# Nanobody variants against a Leptospirillum regulator-like protein

The target is a transcriptional regulator-like protein from Leptospirillum. Its binding site combines a strand, the flanking loops and nearby helices.

Target sequence: MRKVVIQVENLEKGLNRFKTAWETGEPQGEFVTFDSVEVLLKTITTKRWELLRVLQKNGPMGIRPLARLLGRDVKNVHSDIQPLKEIGLIEDHENGVWVPFDQIESHIVLASVA

Starting nanobody sequence: EVQLVESGGGLVQPGGSLTLSCAASGFTVGDYPMAWYRQAPGKKRELVAGIYVDGSTKYMDSVKGRFTISRDNAKNSVYLQMNSLRAEDTAVYYCATFLYRQIPGIYRMRDLWGQGTLVTVSS

Backbone model:
């Protein structure tokens, strides 16, 4: 089972946490951390969330079959895949792409900063 | 696909030596800090040695002077030379790294561990 956690956290704080964990040898797992909710929502749009869900459910496939499942233009699906590959939520798999995680967990906190 | 594969473990007499190897694939070892950890049965995993991107090294007190971590970028591998081995060095040894990628406003991070290689020091 492979899990990734999508979160919003100050990037410096997140980086320091992993540096500390490396020194102590505690396994931490996999994270995609966004500097703000705004960056998260600009990166993982509603259509990109649906793309991730459909691809994860159906397993590895080519971009054309994926576009057919989504009912979307192949060019637009291809364009959406690139940012998702950049942040590691989609990977290449043989002759197609896939979501390599059995679970994608989201933890977003809106908190006032005094 | 990223992977670490340890090798070189085995049975050795006290005072003996072993060289552990860690072969990396899917990333370049020179771009990330690399470390060796060990775990004896019933014990917590502990840091043995680390090598940073700039080539500087760090050792736990219990192995300082006996163990040497090194990196071979051409072979994309990390090594642990273990000398003057003692019974208390008996453990499964793990190679590990901290993979990260940063682009504006976004940070991806993953710890990566090998499967481990058993070192047994027995009189």
């Amino acid at each position: 089972m492979r899990k990734v956690v999508i979160q919003v956290e100050n990037l410096e704080k997140g980086l320091n946490r992993f540096k500390t964990a490396w020194e102590t040898g505690e396994p931490q797992g996999e994270f995609v951390t966004f500097d703000s909710v705004e960056v998260l929502l600009k990166t993982i749009t509603t259509k990109r969330w649906e793309l991730l869900r459909v691809l994860q459910k159906n397993g590895p496939m080519g971009i054309r079959p994926l576009a057919r499942l989504l009912g979307r233009d192949v060019k637009n699906v291809h364009s959406d895949i690139q940012p998702l590959k950049e942040i590691g939520l989609i990977e290449d798999h043989e002759n197609g792409v896939w979501v390599p995680f059995d679970q994608i967990e989201s933890h977003i906190v809106l908190a006032s900063v005094a | 696909e990223v992977q670490l594969v340890e090798s070189g473990g085995g049975l050795v007499q006290p005072g003996g030596s072993l060289t552990l190897s860690c072969a990396a694939s899917g990333f370049t070892v020179g771009d990330y800090p690399m470390a060796w950890y060990r775990q004896a049965p019933g014990k917590k995993r502990e840091l043995v040695a680390g090598i940073y991107v700039d080539g500087s090294t760090k050792y736990m007190d219990s192995v300082k002077g006996r163990f040497t971590i090194s990196r071979d970028n051409a072979k994309n591998s990390v090594y642990l030379q273990m000398n003057s081995l003692r019974a208390e060095d008996t453990a499964v040894y793990y190679c590990a790294t901290f993979l990260y990628r940063q682009i504006p406003g976004i940070y991806r991070m993953r710890d990566l561990w090998g499967q481990g290689t058993l070192v047994t020091v027995s009189s």

Every structure here is predicted, and every binding outcome is computed from those structures rather than measured. Numbering runs sequentially along each chain and follows no antibody scheme.

In the starting model, the binder's CDR3 loop pairs with the target backbone along G29 to D35 and reaches target E86, while several binder residues gather around target W22. All mutations are in the binder. Each mutant is compared with the baseline, the best design so far.

## 1. Position 52

If built, would the mutant with Y to N at position 52 outbind the starting design?

Probably not; they are predicted to be even, so the baseline stays. The CDR2 tyrosine rests against target W22, whereas asparagine makes no lasting contact. The ring therefore seems to contribute little.

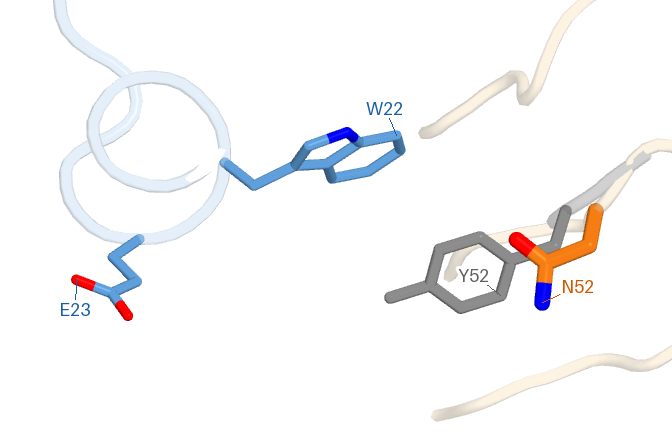
Y to N at position 52, with the old side chain gray, the new one orange, and target W22 and E23 blue. Here and below, any dashes link polar atoms that lie close in one sampled model; the text follows the consensus of the predictions, so the two can differ.

## 2. Positions 105, 108 and 111

What's the verdict on G to L at position 105, R to N at 108 and D to K at 111?

Unfavourable, with far weaker predicted binding, so none is kept. In the baseline, binder G105 hydrogen-bonds to target D35, binder R108 forms a salt bridge with target E30, and binder D111 bonds to the backbone of target Q28 and G29. The mutant cannot be placed reliably. Lysine cannot accept hydrogen bonds as aspartate's side chain does, which may matter, but no mutation is isolated here.

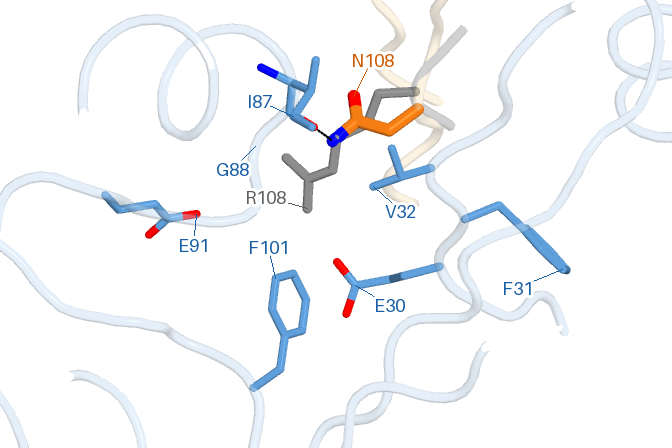
R to N at position 108, with target E30, V32 and I87.

## 3. Positions 101 and 110

What's the likely effect of R to D at position 101 and R to P at 110?

A large predicted loss in binding; the baseline stands. Binder R101 bonds to the backbone of target E86, and binder R110 pairs with the acidic target E30. No dependable bound arrangement emerges for the mutant. Proline may distort the paired strand, and aspartate may repel target E86.

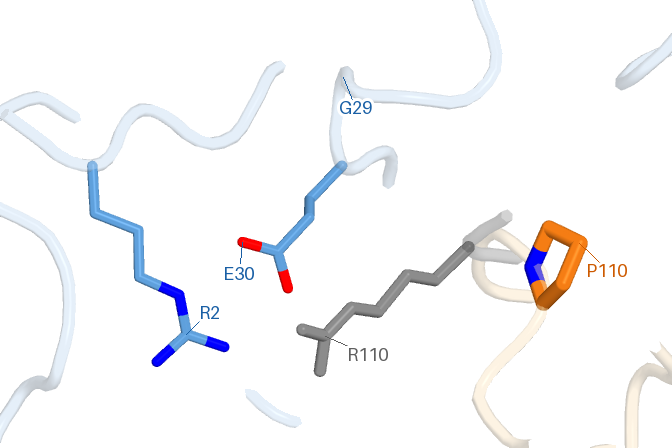
R to P at position 110, with target R2, G29 and E30.

## 4. Positions 103 and 108

Would a mutant with I to L at position 103 and R to L at 108 beat the baseline?

Most likely, yes: predicted binding improves, and it becomes the baseline. Either residue at 103 touches target E86. Position 108 trades its salt bridge with target E30 for nonpolar contact with target V32 and I87, and no longer puts a positive charge near target R2. Binder M109 also gains packing against target F31, while binder I106 leaves target T43. The trade at 108 plausibly explains the gain, though neither mutation is tested alone.

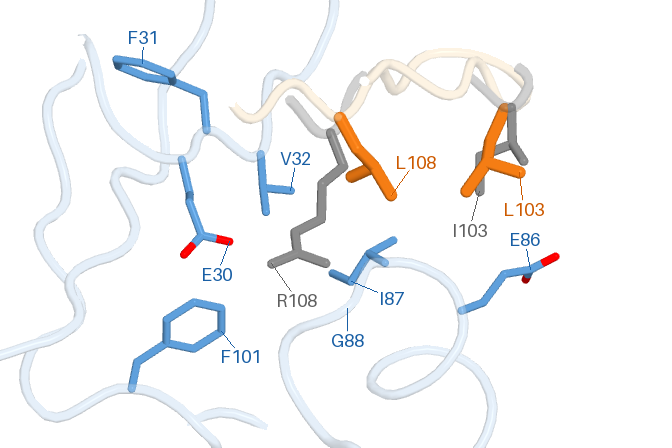
R to L at position 108 and I to L at 103, with target E30, V32, E86 and I87.

## 5. Positions 98, 109 and 111

What's the verdict on F to I at position 98, M to L at 109 and D to M at 111?

Unfavourable: modelled binding weakens, and the mutant is dropped. Binder I98 still meets target F18 and W22 but misses A21. Binder L109 keeps its backbone bond to target F31, though its side chain exchanges target R17 and F31 for G14. Binder M111 touches target W22 and Q28 but lacks aspartate's hydrogen bonds to the loop, perhaps the costliest change.

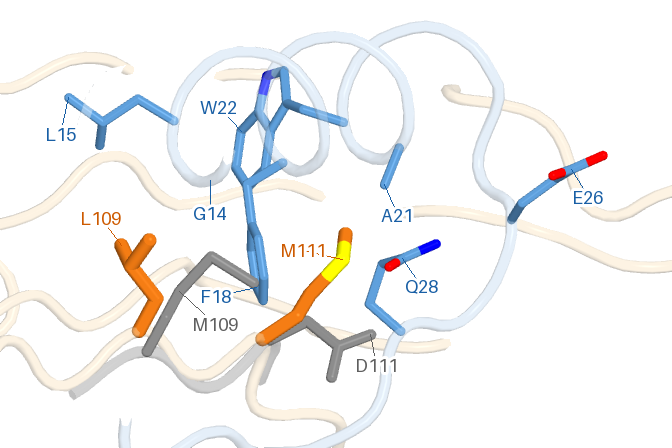
M to L at position 109 and D to M at 111, with target G14, F18, W22 and Q28.

## 6. Positions 35, 52 and 105

What should follow from A to S at position 35, Y to F at 52 and G to I at 105?

A large loss in binding is predicted, so the baseline holds. Serine adds a hydrogen bond to target W22, and phenylalanine removes one. Isoleucine leans on target V39 but loses glycine's backbone bond to target D35. CDR3 appears to shift: binder Y107 reaches target E9 and N10, while binder R101 and L103 release target E86.

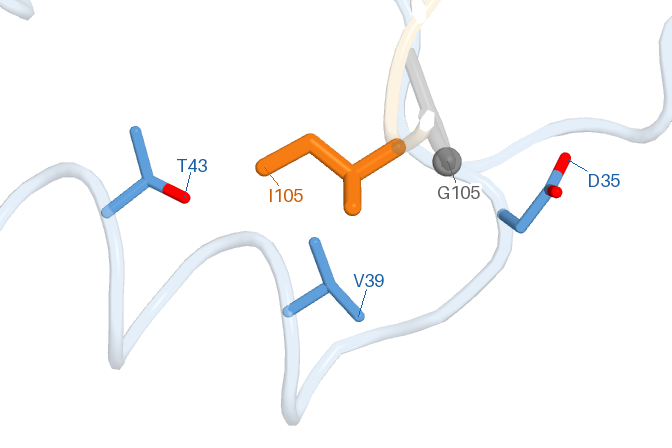
G to I at position 105, with target D35, V39 and T43.

## 7. Position 103

Would L to D at position 103 give tighter binding than the baseline?

Probably not; it is predicted to fall short and is set aside. Leucine lies against target E86, whereas aspartate finds no stable partner, and binder M109 loses its packing with target F31. Lost nonpolar contact and repulsion from the glutamate are reasonable explanations.

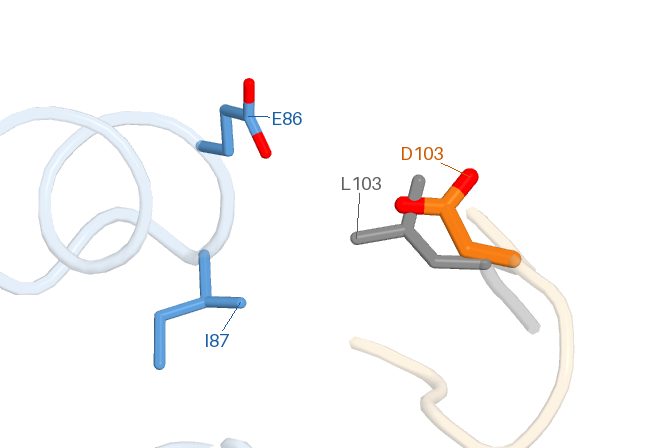
L to D at position 103, with target E86 and I87.

## 8. Positions 101, 106 and 111

What's the verdict on R to W at position 101, I to N at 106 and D to S at 111?

Unfavourable, with much weaker computed binding; nothing carries forward. In the baseline, the arginine bonds to the backbone of target E86, the isoleucine covers target F34 and I87, and the aspartate holds target Q28 and G29. The mutant's placement is too uncertain to read contacts from. Polar asparagine may suit the greasy patch poorly, and serine may be too short for the loop.

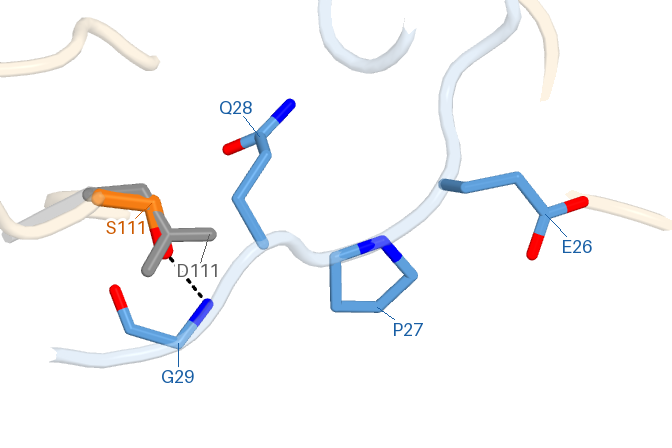
D to S at position 111, with target P27, Q28 and G29.

## 9. Positions 105 and 106

What's the likely effect of G to E at position 105 and I to P at 106?

A steep predicted drop in binding, leaving the baseline in place. The original pair bonds to target D35 and touches target F34 and I87; the mutant yields no trustworthy complex. Glutamate could repel target D35, and proline could bend the backbone out of its pairing.

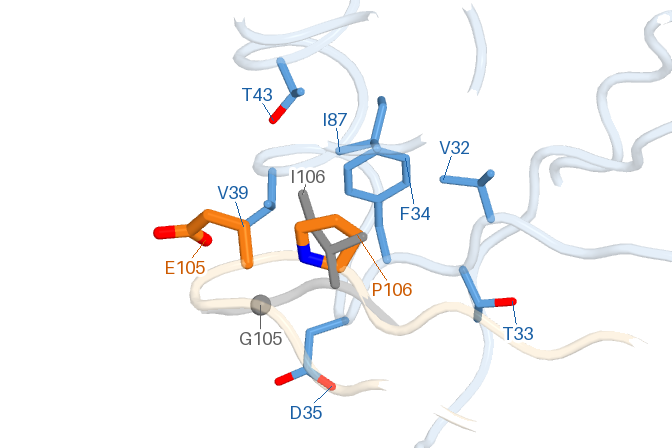
I to P at position 106 and G to E at 105, with target F34, D35 and I87.

## 10. Position 105

Would G to I at position 105, made alone, beat the baseline?

Probably not; it is predicted to fall far short and is discarded. Glycine pairs with the backbone of target D35, but with isoleucine the binder has no convincing placement. This mutation alone could thus account for mutant 6. A side chain that branches right beside the backbone may hinder the conformation needed here.

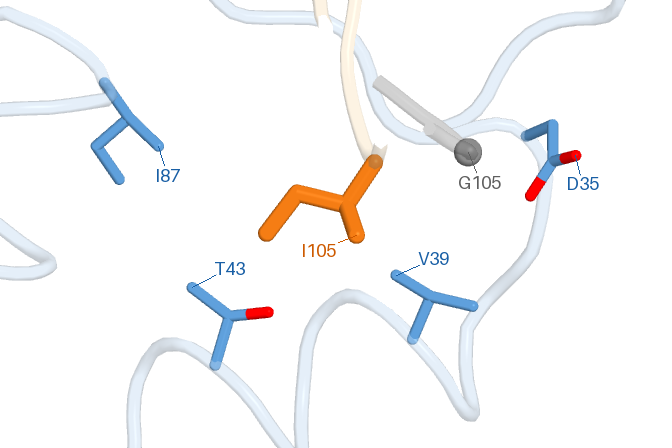
G to I at position 105, with target D35, V39, T43 and I87.

## 11. Positions 34, 52 and 105

What's the verdict on M to F at position 34, Y to I at 52 and G to K at 105?

Neutral. Predicted binding is about the same, and the baseline remains. Position 34 only grazes target W22 either way, binder I52 loses touch with it, and binder M109 stops packing against target F31. Lysine preserves the backbone bond to target D35 and lies along that residue and target V39. Glycine is evidently not essential, perhaps provided that bond survives.

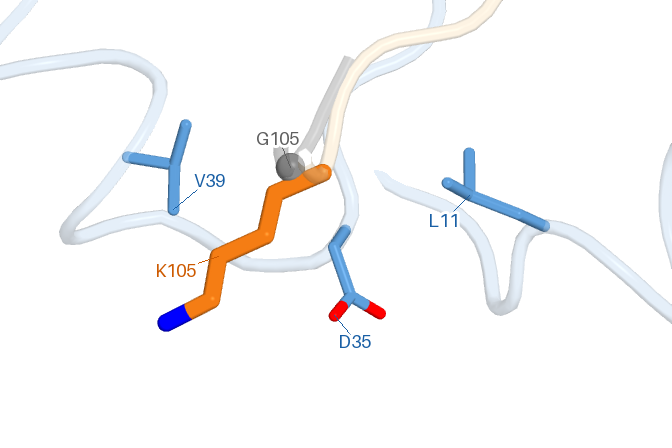
G to K at position 105, with target L11, D35 and V39.

## 12. Positions 98, 101 and 110

What should follow from F to T at position 98, R to Q at 101 and R to S at 110?

An expected loss in binding, so none is adopted. Threonine keeps target F18 but no longer reaches A21 or W22. Glutamine drops the bond to target E86, and serine replaces the salt bridge to target E30 with a hydrogen bond. Any of these could contribute.

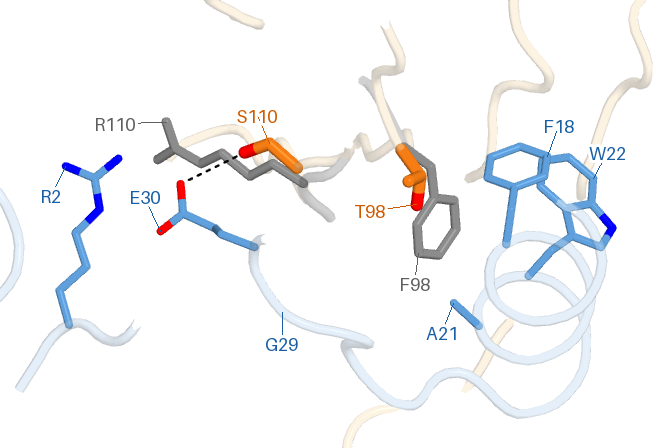
F to T at position 98 and R to S at 110, with target F18, A21, W22 and E30.

## 13. Position 58

If built, would the mutant with K to E at position 58 outbind the baseline?

Most likely, yes: modelled binding improves, making this the new baseline. The CDR2 lysine has no regular partner, whereas glutamate hydrogen-bonds to target W22, presumably through the indole NH. Binder L47 also settles against that ring, and together these gains seem to outweigh binder Y107 leaving target L11.

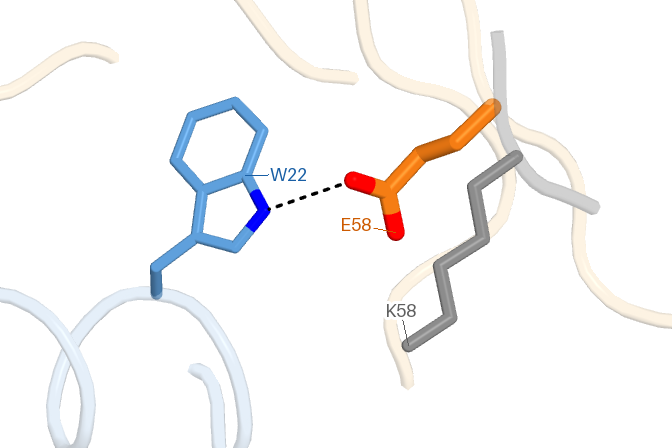
K to E at position 58, with target W22.

## 14. Positions 52, 106 and 109

What's the verdict on Y to I at position 52, I to V at 106 and M to S at 109?

Favourable: predicted binding improves, and all three join the baseline. Position 52 releases target W22, valine retains target F34 but not I87, and serine keeps only the backbone bond to target F31. Binder L103 now reaches target I87, while binder R101 loses its bond to target E86. With contacts mostly lost, they do not readily explain the gain.

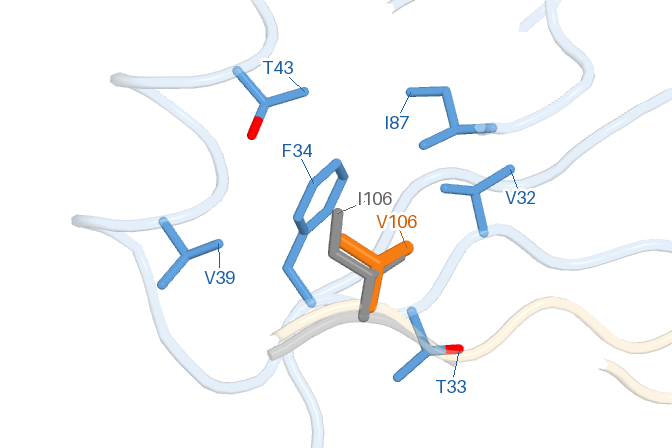
I to V at position 106, with target F34, V39 and I87.

## 15. Positions 99 and 103

What's the likely effect of L to G at position 99 and L to F at 103?

A large computed loss in binding; the baseline is retained. Neither residue at 99 engages the target steadily, and phenylalanine keeps target E86 but loses I87. Despite new packing against target F18, G25 and F31, binder D111 loses its backbone pairing with target G29. Glycine may loosen CDR3, or the ring may fit poorly.

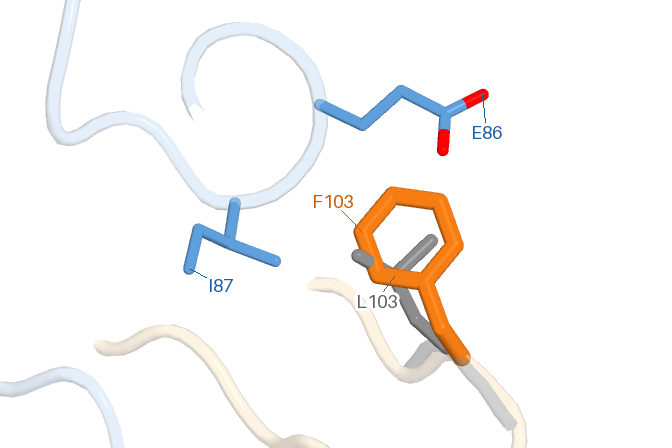
L to F at position 103, with target E86 and I87.

## 16. Positions 98 and 100

Would F to Y at position 98 with Y to W at 100 beat the baseline?

Probably not; predicted binding is level, so neither is kept. Tyrosine preserves the ring's contacts with target F18, A21 and W22 and adds a hydrogen bond to the backbone of target A21. Position 100 goes from brushing target F18 to no persistent contact, and binder V106 gains target T33. Either aromatic ring seems to serve at 98.

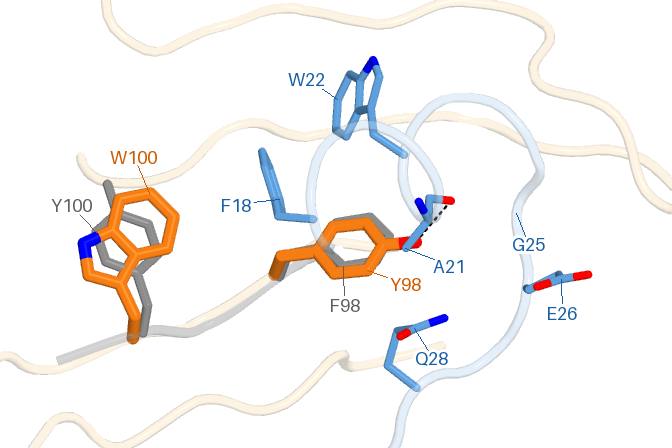
F to Y at position 98 and Y to W at 100, with target F18, A21 and W22.

## What this target wants

Mutant 14 is the best overall, with a confidently modelled interface and far better predicted binding than the start. It carries I52, E58, L103, V106, L108 and S109.

Final sequence: EVQLVESGGGLVQPGGSLTLSCAASGFTVGDYPMAWYRQAPGKKRELVAGIIVDGSTEYMDSVKGRFTISRDNAKNSVYLQMNSLRAEDTAVYYCATFLYRQLPGVYLSRDLWGQGTLVTVSS

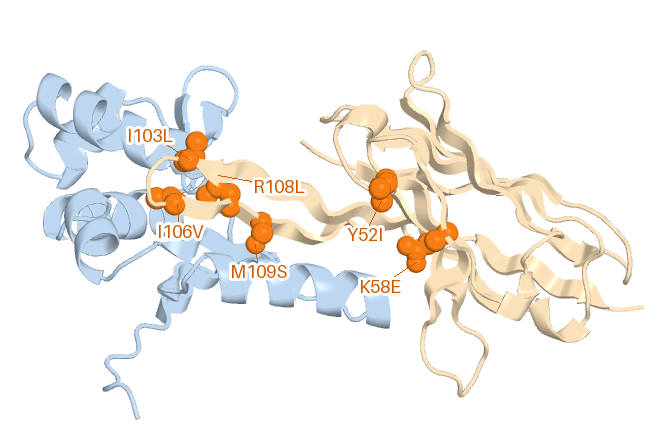
The final complex, with the target pale blue, the binder pale orange and side chains that differ from the start as orange spheres.

The predictions favour a CDR3 whose backbone at 105, 107, 109 and 111 pairs with target D35, T33, F31 and G29, respectively. Glycine suits position 105, lysine appears tolerated there, and serine suffices at 109. They also favour keeping binder D111 for the target loop and binder R110 for target E30, although both are only ever mutated alongside other residues.

Around target W22, the favoured binder has a hydrogen-bond acceptor, glutamate, at 58 and an aromatic ring at 98, supported by its own P33, A35, Y37 and L47. Position 52 needs no ring. Aliphatic side chains at 103, 106 and 108 cover target V32, F34, E86 and I87.

The clearest predicted liabilities are isoleucine at 105 and aspartate at 103. Combined mutants also suggest avoiding proline along the paired strand, and glycine at 99 together with phenylalanine at 103.